Designing an antibody Fv against ribonuclease C2

The target is guanyl-specific ribonuclease C2, an RNA-cleaving enzyme from Aspergillus clavatus. The site consists mostly of loops, rich in glycine and serine and dotted with arginines.

Target sequence: DCDYTCGSHCYSASAVSDAQSAGYQLYSAGQSVGRSRYPHQYRNYEGFNFPVSGNYYEWPILSSGSTYNGGSPGADRVVFNDNDELAGLITHTGASGNGFVACSGW

Starting Fv: VH: EVQLVQSGAEVKKPGESLKISCKGSGYNFDINAIGWVRQMPGKGLEWMGIIYPFNSEIRYSPSFQGQVTISADKSITTAYLQWSSLKASDTAMYYCAREVFNIDDDTDHWGQGTLVTVSS VL: DIVMTQTPLSSPVTLGQPASISCRSSQSVIDLDGIELFYWLQQRPGQPPRLLIYEAKKRASGVPDRFSGSGAGTDFTLKISRVEAEDVGVYYCMQDLDDIETFGGGTKVEIK

A model of the two together, with the target as the first chain:
């Protein structure tokens, strides 16, 4: 019973909310973690139809259920805007190169 | 100013236990990982593992898994590297390092090193 | 494990002349977001290492502009445009893809 699916990874709404909250806390404090400095701006070059507007930021969501801590980010991302509104979930799984495809459920 | 200060040099015998420390200051310890690196006399650098204090997650190099224990105490901003039974081959310089992916600046920070000598 | 192979092992250089150090990784060190997780470190005699270059090409804070990194994929180069006496030491390449770090074997730069 998955609220969101990225490739074979199943996420509940609460897992997504927890990830979003952690990412937004760092965003609002002007801080980042990890080698790729998450959260950071997501430019939406893929052209996803997010249900919210604004500047978008990507933050890793881990299939393990752990909160992203600066290690390997995995393939899956929560995207939120500058008002802490969920834009969607995207993943490198099934995409070419460094690109993204949309996860299901948003 | 970011500083990593390591505990002092150790002279030990094979079979003894040891715990060395790395105290961080001048930055947010909780969100910045600490790695441990071994340098045997006259040799290059070897990554041993890393701890993420935020959630206490630890990753070990396959070569060091089961050989050492990495830990941290956030309340005193200190990371530790620990052996239960030292071997002569553990003789080396040990460095702790704060990883470059810290939001506060565009560089790494290393401790001064702890020389561990294990001999009879 | 990603193997990092440095050449040369030793680079004696005349003061004021350029030096070039190569590092080859056994596989790509680019993460899923397109960031090259590749680094150059310097270890002066008797000192801990310090970061020179991150993301293959970006100079760390306080690193002189005579140091530059280049390359992509699996082949990387560190160049020192004019070697100074303070540049003597051992240089290491390093990668940290997937939370497992590996170092190259090191290249000793010395004045001849």
């Amino acid at each position: 019973d998955c609220d969101y699916t990225c490739g074979s990874h199943c996420y509940s709404a609460s897992a997504v909310s927890d990830a979003q909250s952690a990412g937004y806390q760092l965003y609002s404090a002007g801080q980042s973690v990890g080698r790729s400095r998450y959260p950071h701006q997501y430019r939406n070059y893929e052209g996803f139809n997010f249900p919210v507007s604004g500047n978008y930021y990507e933050w890793p969501i881990l299939s393990s259920g752990s909160t992203y801590n600066g290690g390997s980010p995995g393939a899956d991302r929560v995207v939120f805007n500058d008002n802490d509104e969920l834009a969607g979930l995207i993943t490198h799984t099934g995409a070419s190169g460094n690109g993204f495809v949309a996860c299901s459920g948003w | 100013e970011v500083q990593l200060v390591q505990s002092g040099a150790e002279v030990k015998k094979p079979g003894e236990s040891l715990k060395i420390s790395c105290k961080g200051s001048g930055y947010n310890f909780d969100i910045n990982a600490i790695g441990w690196v071994r340098q045997m006399p006259g040799k290059g650098l070897e990554w041993m593992g890393i701890i993420y204090p935020f959630n206490s997650e630890i990753r070990y190099s396959p070569s060091f898994q089961g050989q050492v224990t990495i830990s941290a105490d956030k309340s005193i901003t200190t990371a530790y590297l620990q052996w239960s039974s030292l071997k002569a081959s553990d003789t080396a310089m040990y460095y702790c390092a704060r990883e470059v992916f810290n939001i506060d600046d565009d560089t790494d920070h290393w401790g001064q090193g702890t020389l561990v000598t294990v001999s009879s | 494990d990603i193997v990092m192979t440095q050449t040369p092992l030793s680079s004696p250089v005349t003061l004021g002349q350029p030096a070039s150090i190569s590092c080859r990784s056994s596989q790509s060190v680019i993460d899923l977001d397109g960031i090259e997780l590749f680094y150059w470190l310097q270890q002066r005699p008797g000192q801990p290492p310090r970061l020179l270059i991150y993301e293959a090409k970006k100079r760390a804070s306080g690193v002189p502009d005579r140091f530059s990194g280049s390359g992509a994929g699996t082949d990387f180069t560190l160049k020192i445009s004019r070697v100074e006496a303070e540049d003597v030491g051992v240089y290491y390449c390093m990668q940290d893809l997937d939370d497992i770090e590996t170092f190259g074997g090191g290249t000793k730069v010395e004045i001849k």

Binder residues carry H: for the heavy chain or L: for the light chain, and target residues have no prefix. Numbering is sequential along each chain rather than by an antibody scheme. All structures and effects on binding here are computed, and none has been tested by experiment.

At the start, CDR-H2 lies against the target loop around N69, CDR-H3 reaches R37, and the light chain meets R35, S72, R77 and H92, among others.

1. What happens when H:F101Y adds a hydroxyl in CDR-H3 and L:L37D adds a negative charge in CDR-L1? Prediction: the design ranks about level with the start, and neither swap is kept. Phenylalanine only grazes S32 and V33, whereas tyrosine rests against R35. Aspartate retains leucine's contact with R35 and adds a salt bridge. However, the pose shifts and H:Y52 leaves G70 and G71, so gains and losses may cancel.

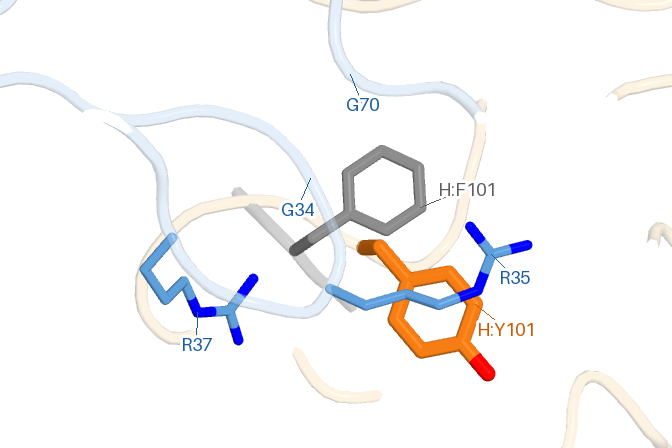
H:F101Y near G34, R35, R37 and G70, with the old side chain gray, the new one orange and target residues blue. In every panel, a dashed line is a polar contact in that particular model; the discussion ignores those that don't recur across predictions.

2. How does H:F101Y fare alone? Prediction: again the ranking hardly moves, and the start remains the best design so far. The tyrosine lies against G34 and R35, while H:N55 trades its hydrogen bond to N69 for one to S66. Comparison with step 1 suggests that the aspartate adds little, despite its salt bridge.

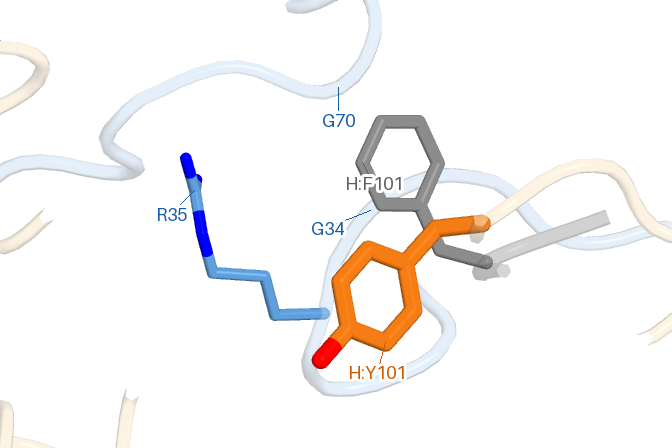
H:F101Y beside G34, R35 and G70.

3. What if H:I103K in CDR-H3 is paired with L:L32S in CDR-L1? Prediction: this design is less likely to bind, by the model, and is dropped. Beforehand, the isoleucine brushes G30, Q31 and R37, and the leucine sits against A75 and H92, its backbone hydrogen-bonded to H92. The variant cannot be placed reliably, so its contacts are unknown. Repulsion between lysine and R37, or loss of leucine's packing, could be responsible.

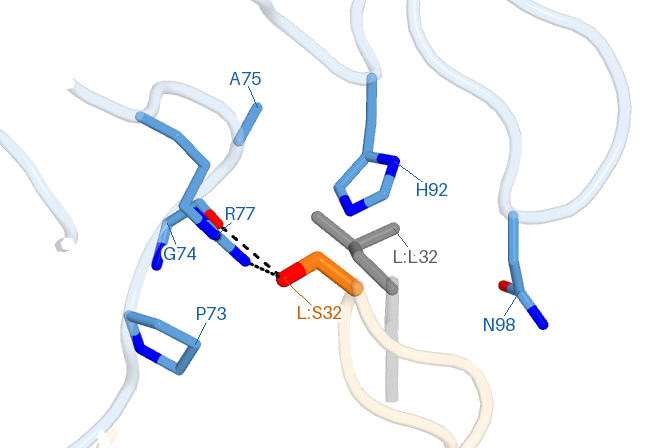
L:L32S with nearby G74, A75, R77 and H92.

4. What do the adjacent swaps L:D31S and L:L32Q do? Prediction: the pair ranks lower and is discarded. It replaces an aspartate that hydrogen-bonds to S36 and the leucine touching A75 and H92. With no trustworthy pose and both changes made together, neither can be singled out.

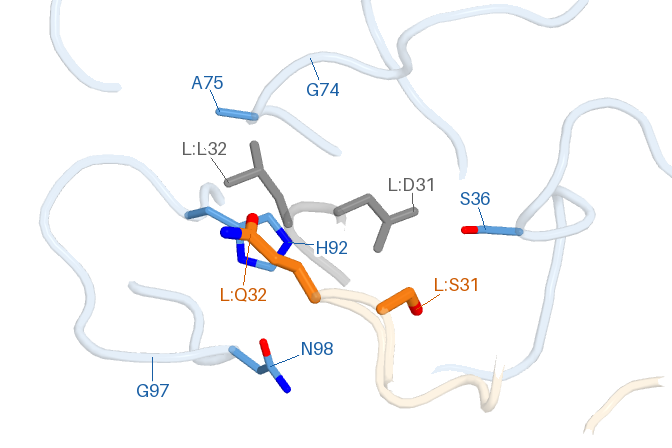
L:D31S and L:L32Q near S36, G74, A75 and H92.

5. Does shortening a CDR-L1 side chain with L:L37V matter? Prediction: the swap is favored by the calculation and gives the best design so far. Valine packs against R35 just as leucine does, so the contacts do not explain the gain. Its compact, less flexible shape may fit the arginine's hydrocarbon stem better.

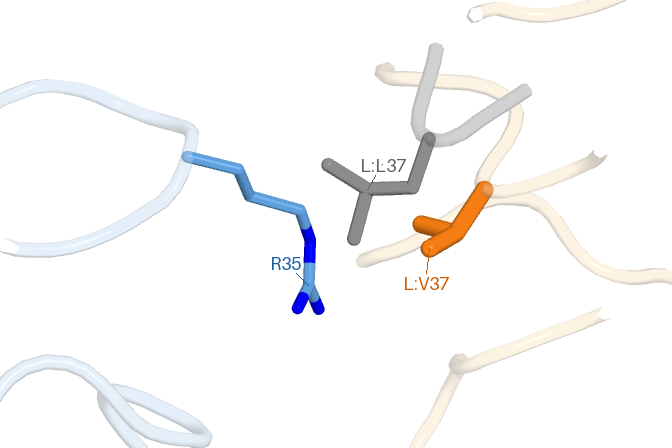
L:L37V next to R35.

6. What comes of a larger ring in CDR-H3, through H:F101W? Prediction: the design ranks higher, and tryptophan is carried forward. Phenylalanine by now touches R35, and tryptophan covers both G34 and R35. L:I35 also meets R35, although L:L32 loses its backbone hydrogen bond to H92. Tyrosine reaches G34 too, without benefit in step 2, so the broader ring may matter more than that contact itself.

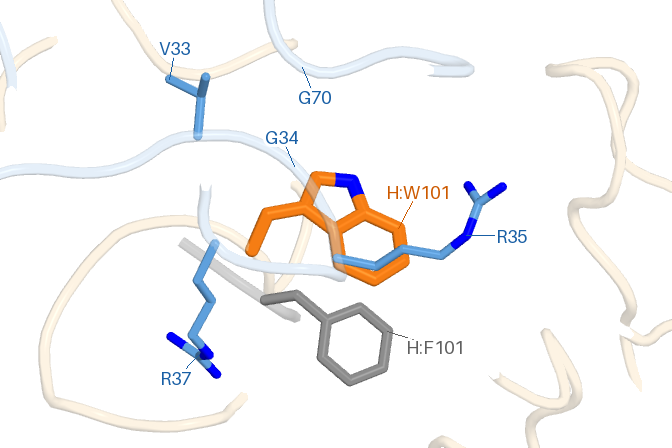
H:F101W among V33, G34, R35, R37 and G70.

7. How does H:N28H in CDR-H1 affect the design? Prediction: the calculation disfavors it, so asparagine stays. Histidine hydrogen-bonds to Q31, which asparagine scarcely reaches. Meanwhile, H:N55 loses its hydrogen bonds to N69 and the T67 backbone, and H:Y52 leaves G71. These losses may outweigh the new bond and fresh CDR-H2 contacts with A22 and S66.

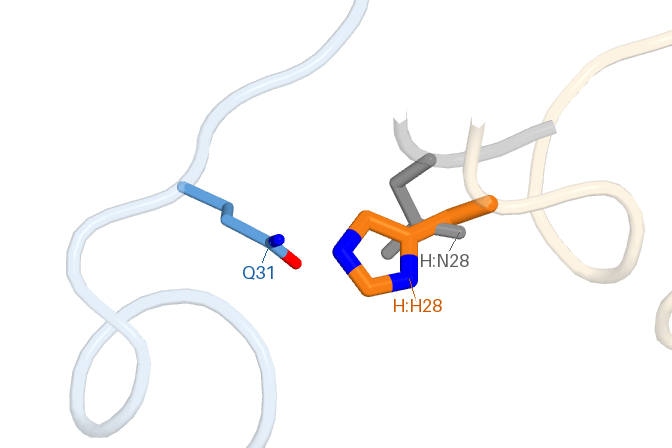
H:N28H beside Q31.

8. What about an aromatic ring in CDR-L1, with L:L32F? Prediction: the ranking is essentially unchanged, and the swap is set aside. Leucine here contacts G74 and A75, and phenylalanine extends to H92 as well. Losses elsewhere, including the hydrogen bond from H:N55 to N69, may offset the added packing.

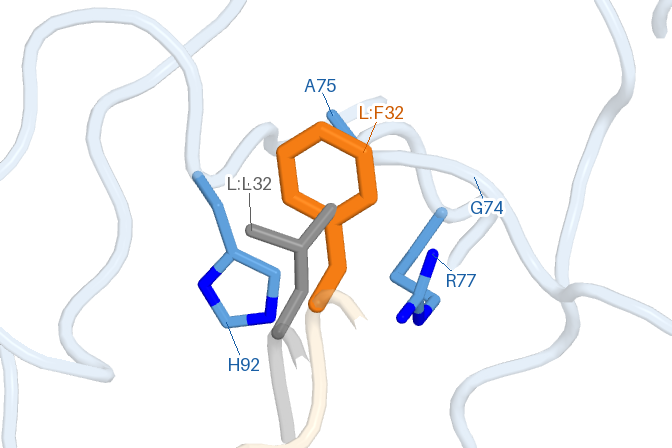
L:L32F with G74, A75, R77 and H92.

9. What if H:I31L, H:I103P and L:L32F arrive together? Prediction: the design is far more likely to bind, by the model, and all three are kept. H:L31 touches Q31 and V33, as isoleucine does. Proline packs against R37 in place of a backbone hydrogen bond, and H:D106 loses its salt bridge to that arginine. H:P103 may also stiffen CDR-H3 in a suitable shape. L:F32 keeps G74 and A75 and adds both packing and a backbone hydrogen bond with H92. Since L:L32F alone is neutral, the gain appears to need at least one heavy-chain swap, but their shares cannot be separated.

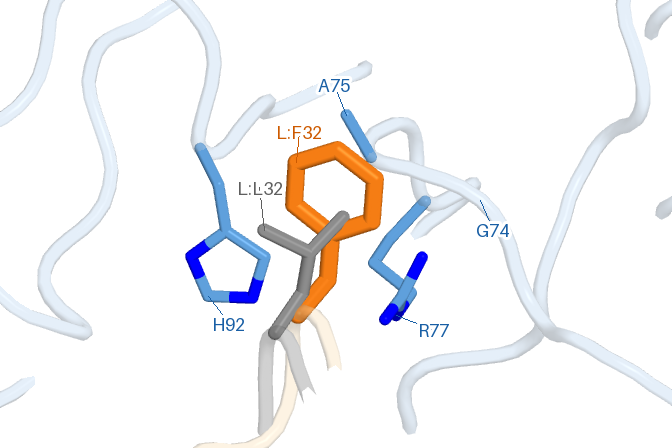
L:L32F shown against G74, A75, R77 and H92.

10. What does enlarging a CDR-H2 ring with H:F54W do? Prediction: the calculation has no clear preference, so the swap is not kept. Phenylalanine touches N69, while tryptophan also reaches L26, W59 and T67. H:N55 loses its hold on N69, which may cancel the benefit of wider coverage.

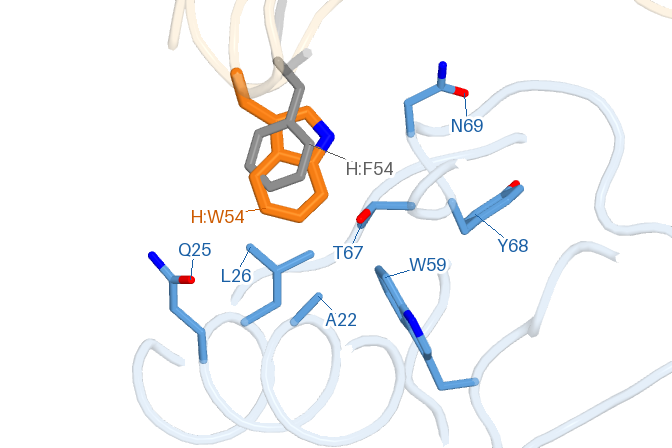
H:F54W near L26, W59, T67 and N69.

11. Does removing a hydroxyl with H:Y52F make a difference? Prediction: the design ranks about the same, and tyrosine stays. Either ring lies against N69 and G71, suggesting that the hydroxyl contributes little.

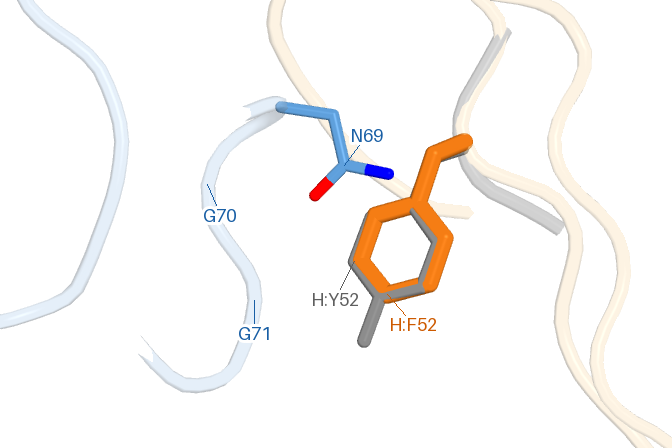
H:Y52F alongside N69, G70 and G71.

12. How does H:F54L fare together with L:D96E in CDR-L3? Prediction: the pair ranks slightly higher and joins the best design so far. Leucine preserves phenylalanine's contact with N69, and H:Y52 picks up G70. The aspartate, salt-bridged to R35 at the start, now hardly reaches it, and the longer glutamate restores the bridge. That could explain the small gain, though neither swap is tested alone.

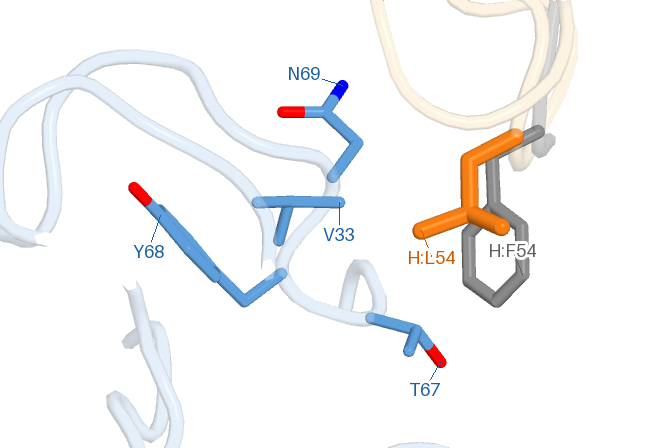
H:F54L near V33, T67, Y68 and N69.

13. What follows when L:F32T replaces a ring with a small polar group? Prediction: the design is about as likely to bind, by the model, and phenylalanine is retained. Threonine gives up packing with A75 and H92, but hydrogen-bonds to the G74 backbone and keeps its own backbone bond to H92. The polar contact may compensate for the missing ring.

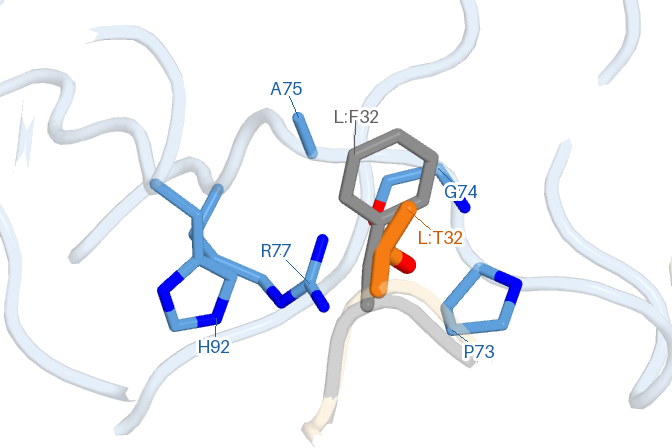
L:F32T beside P73, G74, A75, R77 and H92.

14. What is the effect of H:N32S in CDR-H1? Prediction: the ranking holds steady, and the swap is not adopted. Neither residue makes a lasting contact with the target, which may be why the choice matters little, even though CDR-H3 contacts around R37 rearrange.

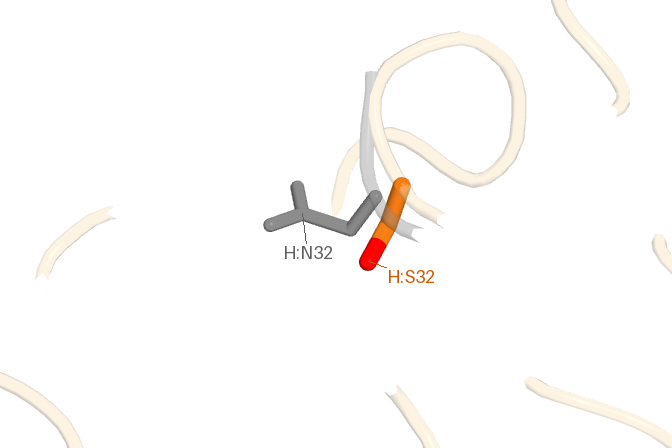
H:N32S, with no target residue close enough to be drawn.

The best design overall comes from step 12 and ranks far higher than the start. It carries H:I31L, H:F54L, H:F101W, H:I103P, L:L32F, L:L37V and L:D96E, and its interface is predicted with confidence.

Final Fv: VH: EVQLVQSGAEVKKPGESLKISCKGSGYNFDLNAIGWVRQMPGKGLEWMGIIYPLNSEIRYSPSFQGQVTISADKSITTAYLQWSSLKASDTAMYYCAREVWNPDDDTDHWGQGTLVTVSS VL: DIVMTQTPLSSPVTLGQPASISCRSSQSVIDFDGIEVFYWLQQRPGQPPRLLIYEAKKRASGVPDRFSGSGAGTDFTLKISRVEAEDVGVYYCMQELDDIETFGGGTKVEIK

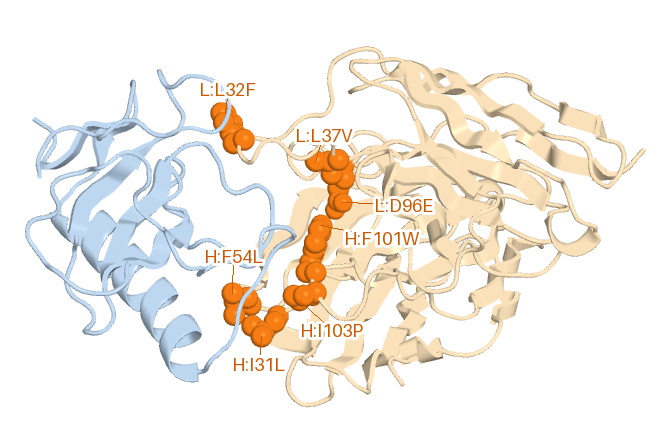
The final complex, with the target pale blue, the binder pale orange and side chains that differ from the start as orange spheres.

The predictions favor a binder that meets this target's arginines with both packing and negative charge. R35 is surrounded by a broad ring at H:W101, aliphatic side chains at L:I35 and L:V37, and acids at L:D31 and L:E96, while L:D33 pairs with R77. The largest gain comes from a combination: H:P103 against R37, H:L31 against Q31 and V33, and L:F32 against G74, A75 and H92, where threonine also serves. Along N69 to S72, the favored design uses an aromatic ring at H:Y52, a moderate hydrophobic group at H:L54, and hydrogen bonds from H:N55, H:E57 and L:D99.

The calculation disfavors H:N28H, H:I103K with L:L32S, and L:D31S with L:L32Q. Extra bulk or a new polar bond does not by itself improve predicted binding, so judge each swap by what the rest of the interface gives up.